Scientist: The target is ClpS, the bacterial ATP-dependent Clp protease adapter protein: MANDPREREDHEGDLATQKKRKVEKVRRYKVLLHNDNYTTMEFVVLVLVKFFHRTDTEATHIMLSVHHKGSGVAGVYTKDVAETKVTQVQSFARQHGMPLRLSAEPE

The starting nanobody, numbered sequentially along its chain, is: QLQLVESGGGLVQAGGSMRLSCAASGSISNSVMGWHRQAPGKQRELVAAIGRETTLYDDSVKGRFTISRDNTKNTVYLQMNSLKVEDTAVYYCARPRDDTIARSFYWGQGTQVTVSS

This is the structural model for those sequences.
């Protein structure tokens, strides 16, 4: 009964099928920045603005968390995007002589 | 060389208020400053931090505590309102040792805050 397709409404059925597929649960991952003894506060703010599209104020707030709590949440994404952000940002950091480490962890 | 001296702690009834001060021996105007606390049997934890234009609060104190600074006096303050027994701890002022994200701080000696029910 709930799957009673009306063929004249196949376009509506196709839309409902696409809508159902889009509603499937997408797991969310936090991208974390971790403290270290060499990465500068200024570089962390730069990374958050450049790669995570944070405002200067937001980036500074997250940087304070990294410095005082040991880690900070840069953003929340799907698994593939989060892992890409981790790789991309760590590569950028190494190019600038910074040992900044990131991780992707389930929310 | 750099010295941080906390003051203003003591005994206070639950629901009361108290202001802590941290006097620094040198300029703090370009520093990120913080207050941490250590309750009996617990690890030292961040309470609040202040940069030039931004503050950060632990969730347990948000809305009750306010960190501020007076750069002309090289002093950081922690105004604590609506105090709870669980706020009982030694409160420490912290300044980073350099411009990195290291958790390496100059600490003060601490000031005891005891909240009685």
């Amino acid at each position: 009964m709930a799957n009673d397709p009306r063929e004249r409404e196949d376009h509506e059925g196709d839309l409902a099928t696409q809508k159902k597929r889009k509603v499937e649960k997408v797991r969310r991952y936090k991208v974390l920045l971790h403290n270290d003894n060499y990465t500068t506060m200024e570089f962390v703010v730069l990374v958050l603005v450049k790669f995570f599209h944070r405002t200067d104020t937001e980036a500074t707030h997250i940087m304070l968390s990294v410095h005082h709590k040991g880690s900070g949440v840069a953003g929340v994404y799907t698994k593939d995007v989060a892992e890409t952000k981790v790789t991309q940002v760590q590569s950028f950091a190494r190019q600038h002589g910074m040992p900044l480490r990131l991780s992707a962890e389930p929310e | 060389q750099l010295q941080l001296v906390e003051s203003g702690g003591g005994l206070v009834q639950a629901g009361g208020s108290m202001r802590l001060s941290c006097a620094a021996s040198g300029s703090i105007s370009n520093s990120v400053m913080g207050w941490h606390r250590q309750a009996p049997g617990k690890q030292r934890e961040l309470v609040a931090a202040i940069g030039r234009e931004t503050t950060l609060y632990d969730d347990s104190v948000k809305g009750r505590f306010t960190i501020s600074r007076d750069n002309t006096k090289n002093t950081v303050y922690l105004q604590m309102n609506s105090l709870k027994v669980e706020d009982t701890a030694v409160y420490y002022c912290a300044r980073p040792r350099d411009d990195t994200i290291a958790r390496s701080f100059y600490w003060g000696q601490g000031t005891q805050v005891t909240v009685s029910s």

Colleague: All structures and binding outcomes here are computed predictions, not experimental measurements.

Scientist: Would P96->L/F105->S likely compromise the binder's hold on the target?

Colleague: Yes, probably severely. In the starting CDR3, P96 rests against target M41 and H67, and F105 against target H67 and H68. The variant cannot be placed reliably, and neither mutation can be blamed alone. The starting design remains our template, the best so far.

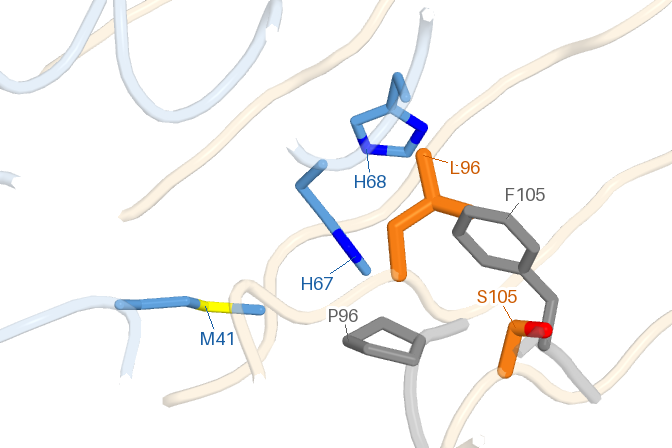
P96->L/F105->S overlaid on the earlier pose, with old side chains gray, new ones orange, and target M41, H67 and H68 blue. Dashes in these pictures mark polar contacts in a single prediction; the description keeps to bonds found in a majority of the models.

Scientist: Judge G51->L/A102->S: does binding drop?

Colleague: No, predicted binding climbs sharply, and this becomes the template. In CDR2, glycine only grazes target L64, whereas leucine reaches target T60. In CDR3, serine keeps alanine's backbone hydrogen bonds to target D36 and H67. Binder V32 trades target H68 for M41, and binder H36 loses its hydrogen bond to target H68. Leucine may fill empty space, but the two mutations' effects aren't separated.

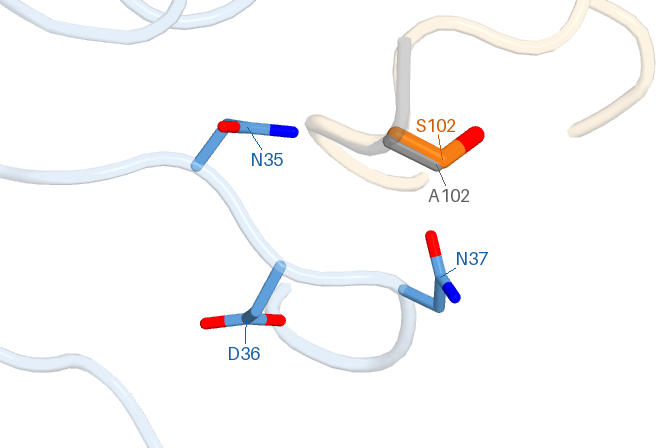
A102->S beside target N35, D36 and N37.

Scientist: What does P96->A do to binding?

Colleague: It strengthens predicted binding, so alanine joins the template. It still touches target H67 but gives up proline's contact with target M41. That doesn't explain the gain; perhaps removing the rigid ring lets CDR3 settle more comfortably.

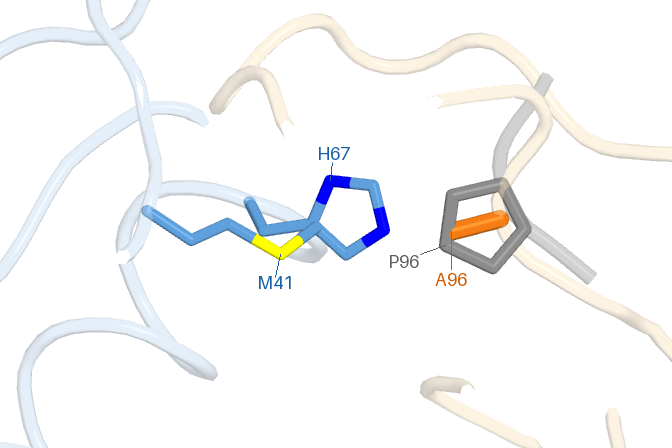
P96->A near target M41 and H67.

Scientist: If we introduce I101->F/R103->N, should we expect improvement?

Colleague: No, expect a steep decline. In CDR3, isoleucine nestles among target M41, V44 and V66. Phenylalanine loses M41 while reaching target H34, M63 and L100. Asparagine loses arginine's hydrogen bond to the target H68 backbone and its contact with target K69. The ring may fit poorly, the asparagine may be too short, or both.

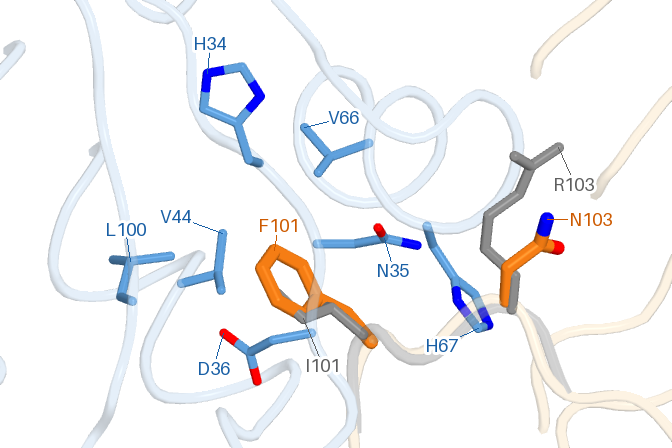
I101->F/R103->N among target H34, N35, D36, V44, V66, H67 and L100.

Scientist: How should E53->G rank against the template?

Colleague: Level with it in predicted binding. Neither glutamate nor glycine makes lasting target contact from this CDR2 position, which probably explains the indifference. The template keeps E53.

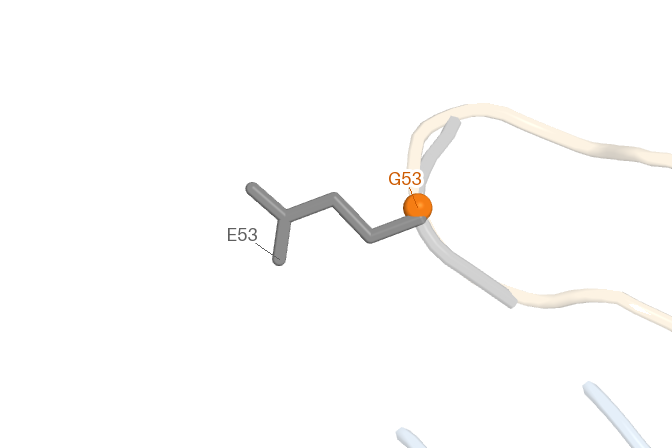
E53->G, with no target residue close enough to draw.

Scientist: Would F105->Y likely loosen the binder's hold?

Colleague: Unlikely; the hold probably stays the same. Both rings lie against target H67 and H68, so the added hydroxyl seems to offer little. Binder A96 slips off target H67 without evident cost. The template keeps F105.

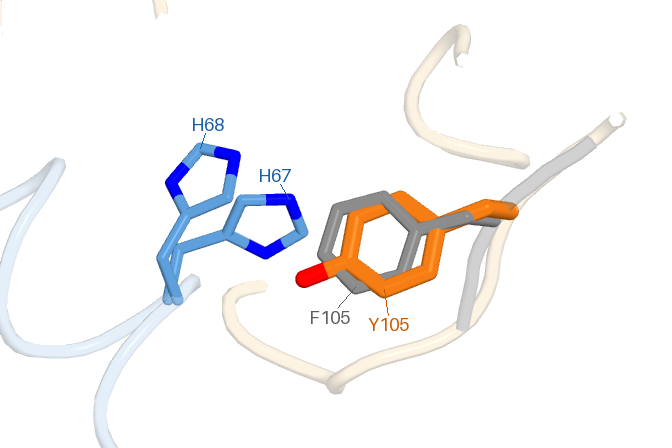
F105->Y beside target H67 and H68.

Scientist: And F105->A: does binding drop?

Colleague: Yes, it is predicted to drop. Alanine no longer holds contact with target H67 and H68, and binder L51 loses target L64. Taken with the tyrosine round, this suggests that the histidines need a broad aromatic surface to lean on.

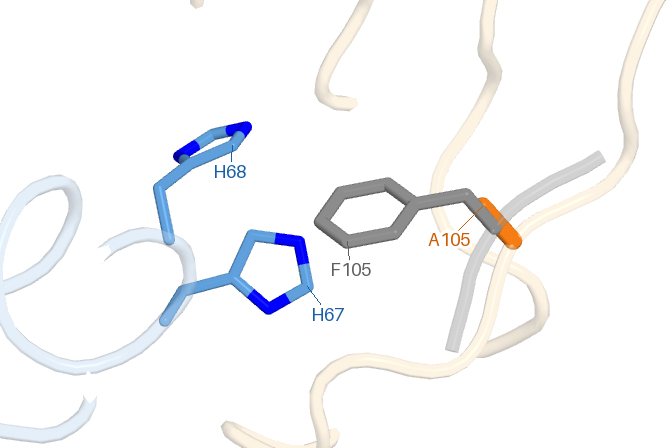
F105->A with target H67 and H68.

Scientist: What does V32->Y do to binding?

Colleague: It greatly weakens predicted binding. This CDR1 valine sits against target M41, L64 and H67. Tyrosine keeps those neighbors and adds target M63, so lost contact isn't the explanation. The ring may be too bulky this close to the target helix.

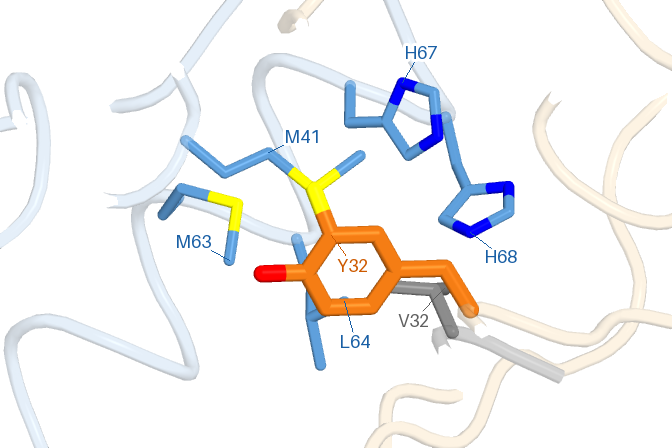
V32->Y among target M41, M63, L64, H67 and H68.

Scientist: Should we expect V32->L to improve the binder?

Colleague: No, expect another large decline. Leucine retains valine's partners and adds target H68. Other contacts shift: binder I101 gains target M63, while binder A96 loses target H67. Even modest extra bulk here may disturb the fit.

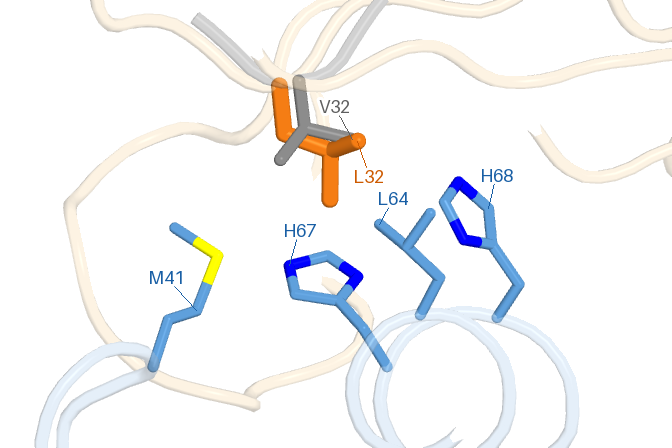
V32->L among target M41, L64, H67 and H68.

Scientist: Where does L56->A rank against the template?

Colleague: Below it in predicted binding. This CDR2 leucine spans target H61 and L64 along a helix, while alanine reaches only L64. Binder L51 also loses target L64. The shorter side chain probably leaves this face of the helix less well covered.

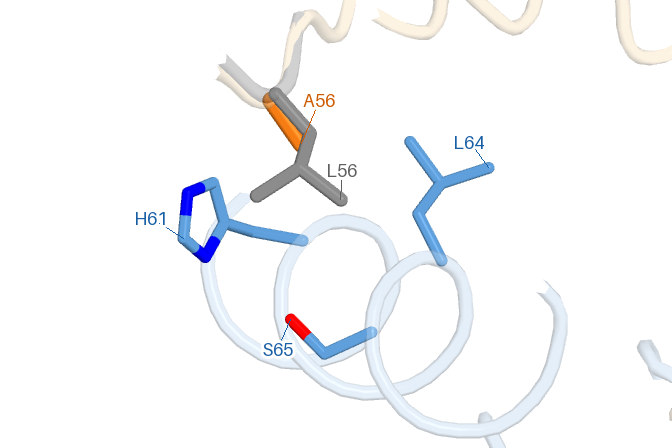
L56->A beside target H61, L64 and S65.

Scientist: Is L51->Y likely to compromise the hold?

Colleague: No, the hold is expected to stay about the same. Tyrosine keeps leucine's contacts with target T60 and L64 and adds target M63. There seems to be room for a ring but no reward for it, so L51 stays.

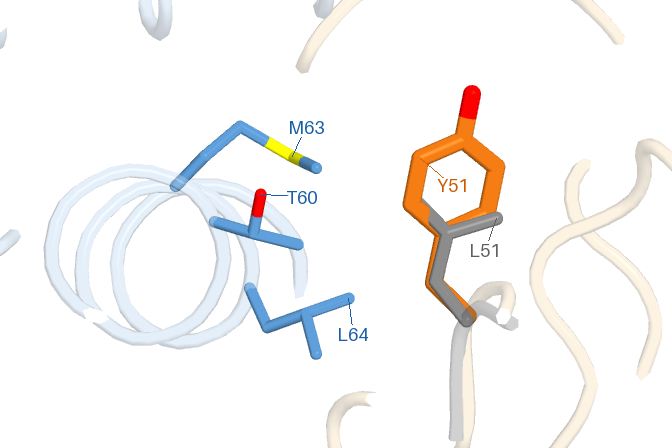
L51->Y beside target T60, M63 and L64.

Scientist: Judge A96->Y/D99->L: does binding fall?

Colleague: Yes, predicted binding falls steeply. In the template's CDR3, A96 touches target H67, and D99 hydrogen-bonds to target M41, backbone to backbone. The variant has no trustworthy pose from which to read new contacts. Crowding at 96 would fit the earlier leucine and alanine rounds, but both bulky replacements come with a second mutation.

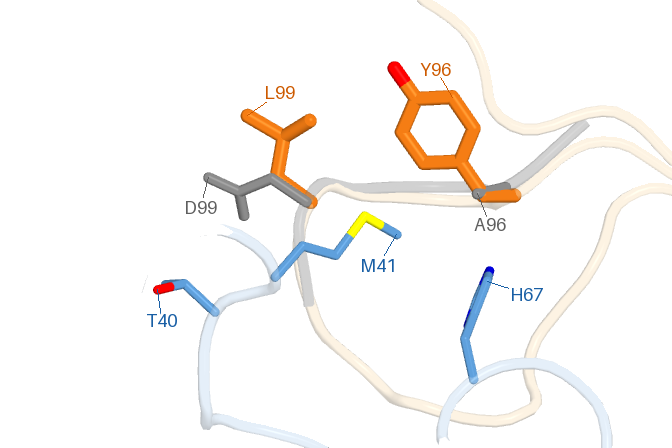
A96->Y/D99->L with target T40, M41 and H67.

Scientist: What does V32->S do to binding?

Colleague: It strengthens predicted binding, and this becomes the template. Serine keeps valine's contact with target M41, leaves target L64, and hydrogen-bonds to target H67 and H68. Binder framework residue H36 also regains its bond to target H68. A small hydroxyl group apparently suits the histidines, without the crowding suspected for leucine and tyrosine.

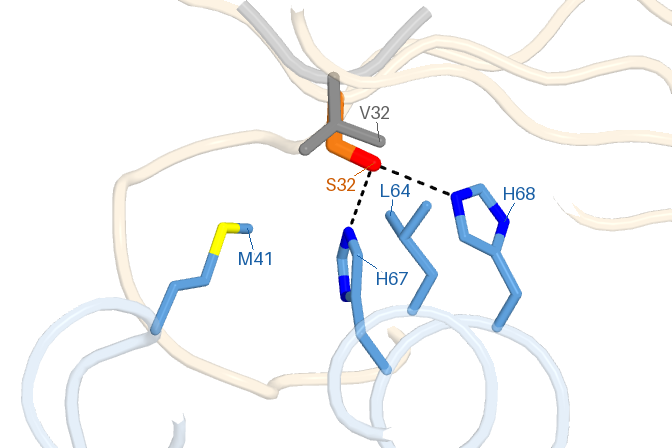
V32->S among target M41, L64, H67 and H68.

Scientist: If we introduce L56->F, should the binder improve?

Colleague: No, expect no meaningful change. Like leucine in this template, phenylalanine covers target H61, L64 and S65, and it also reaches target K69. Given the alanine result, a sizable hydrophobic side chain seems useful, but leucine appears sufficient and is retained.

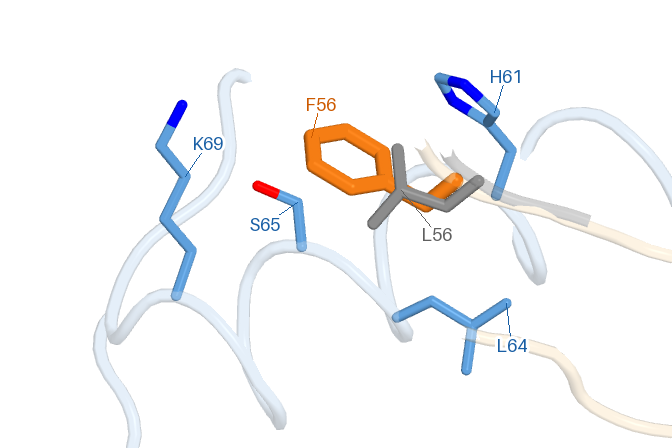
L56->F beside target H61, L64, S65 and K69.

Scientist: How should D58->K/T100->L be ranked?

Colleague: Far below the template in predicted binding, and the binder docks differently. In CDR2, D58 only brushes target K69, and lysine finds no stable partner. In CDR3, T100 lies against target loop residues N37 and Y38, whereas leucine meets target R54, E58 and I62. Charge reversal near K69 or the greasier CDR3 could be responsible.

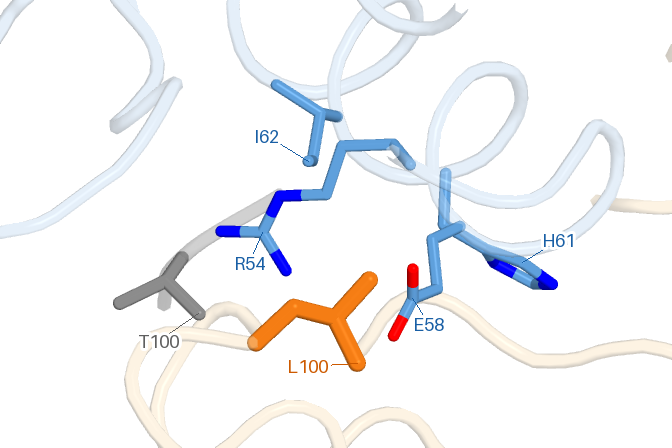
T100->L with target R54, E58, H61 and I62, the old binder overlaid on the new pose.

Scientist: Would I101->S likely compromise the hold?

Colleague: Yes, probably badly. Isoleucine occupies a hydrophobic pocket lined by target M41, V44, M63 and V66. Serine keeps the backbone bond to target T39 and adds hydrogen bonds to target N35, D36 and T39, but loses that lining. Binder S102 also loses its bond to target N37. The new polar bonds apparently cannot replace buried nonpolar surface.

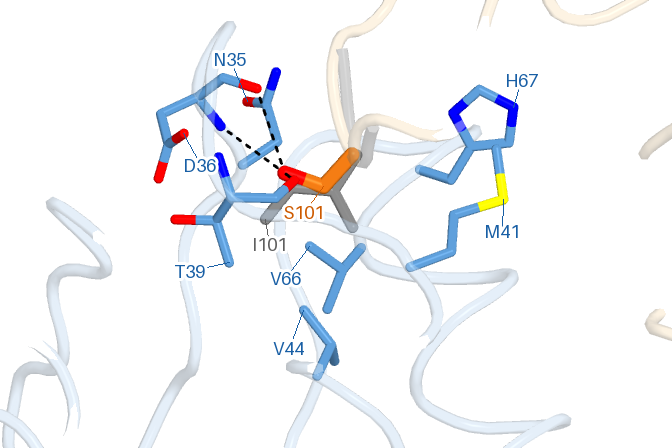
I101->S among target N35, D36, T39, M41, V44, V66 and H67.

Scientist: Consider D58->Y: does binding drop?

Colleague: Yes, predicted binding drops sharply, and no dependable pose emerges. Aspartate's faint contact with target K69 doesn't explain so large an effect. Its charge might complement that lysine or support the binder's own structure; either would fit the round containing D58->K.

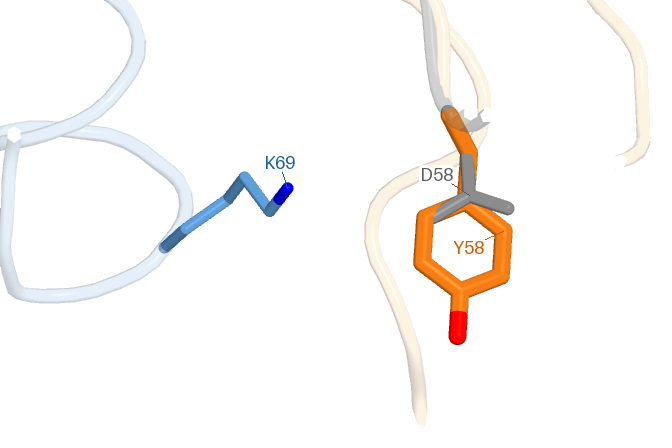
D58->Y overlaid on the earlier pose, near target K69.

Scientist: What does D98->M/F105->L do?

Colleague: It greatly weakens predicted binding. In CDR3, methionine settles against target M41, which aspartate only skims, but leucine hardly reaches the ring's former partners, target H67 and H68. Binder S32 also loses target M41 and its bond to H67. Losing the ring plausibly contributes, as with F105->A, though methionine's share is unknown.

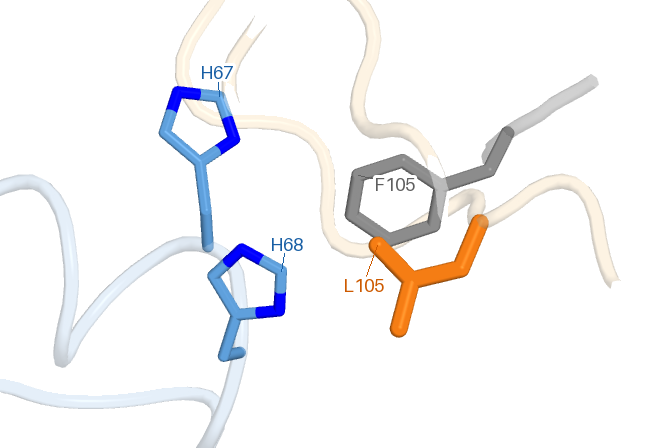
F105->L beside target H67 and H68.

Scientist: If we introduce D99->N, should we expect improvement?

Colleague: No, expect little change. Both residues bond to target M41 through the backbone, which probably makes the charge dispensable. Binder S32 loses contact with target M41, and binder S102 its bond to target N37, without clear cost. The template keeps D99.

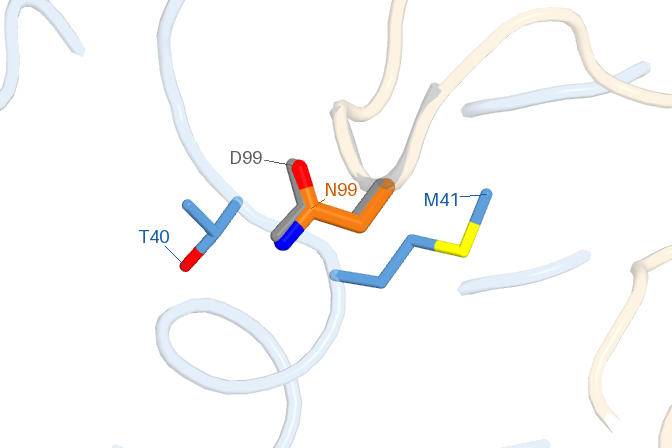
D99->N beside target T40 and M41.

Scientist: Which design is best overall?

Colleague: The template carrying V32->S/G51->L/P96->A/A102->S. It is predicted to bind far better than the start, with a confidently modelled interface. Its sequence is: QLQLVESGGGLVQAGGSMRLSCAASGSISNSSMGWHRQAPGKQRELVAAILRETTLYDDSVKGRFTISRDNTKNTVYLQMNSLKVEDTAVYYCARARDDTISRSFYWGQGTQVTVSS

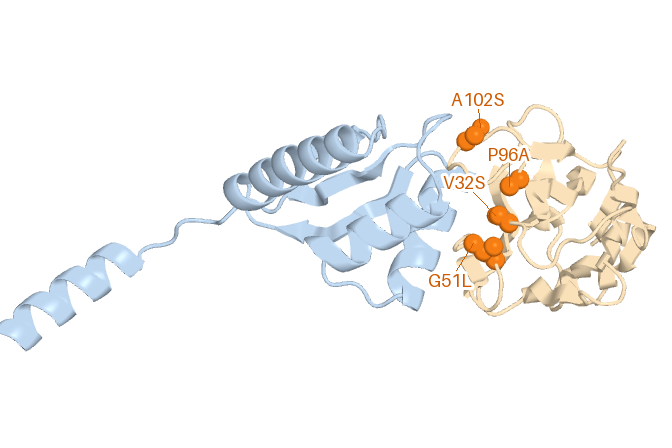
The final complex, with the target pale blue, the binder pale orange, and side chains that differ from the start as orange spheres.

Scientist: So what does this target want from a binder?

Colleague: The predictions favor a hydrophobic anchor, binder I101, in the pocket of target M41, V44, M63 and V66. Around it, binder D99, I101 and S102 pair backbones with target M41, T39 and D36. At target H67 and H68, the favored binder residues are a small hydrogen-bonding serine at 32 and an aromatic ring at 105, supported by H36 and R103. Along the target helix from T60 to S65, substantial nonpolar side chains suit binder 56 and possibly 51, although L51's benefit is seen only together with S102. Alanine is preferred to proline at binder 96.

The predictions argue against enlarging binder 32, shrinking 56 or 105 to alanine, putting serine at 101, or replacing D58 with tyrosine. Bulk at 96 and changes to T100 or R103 are suspect, but appear only in paired mutations. Touching more of the target is not enough: the predictions favor side chains whose size and polarity match their site.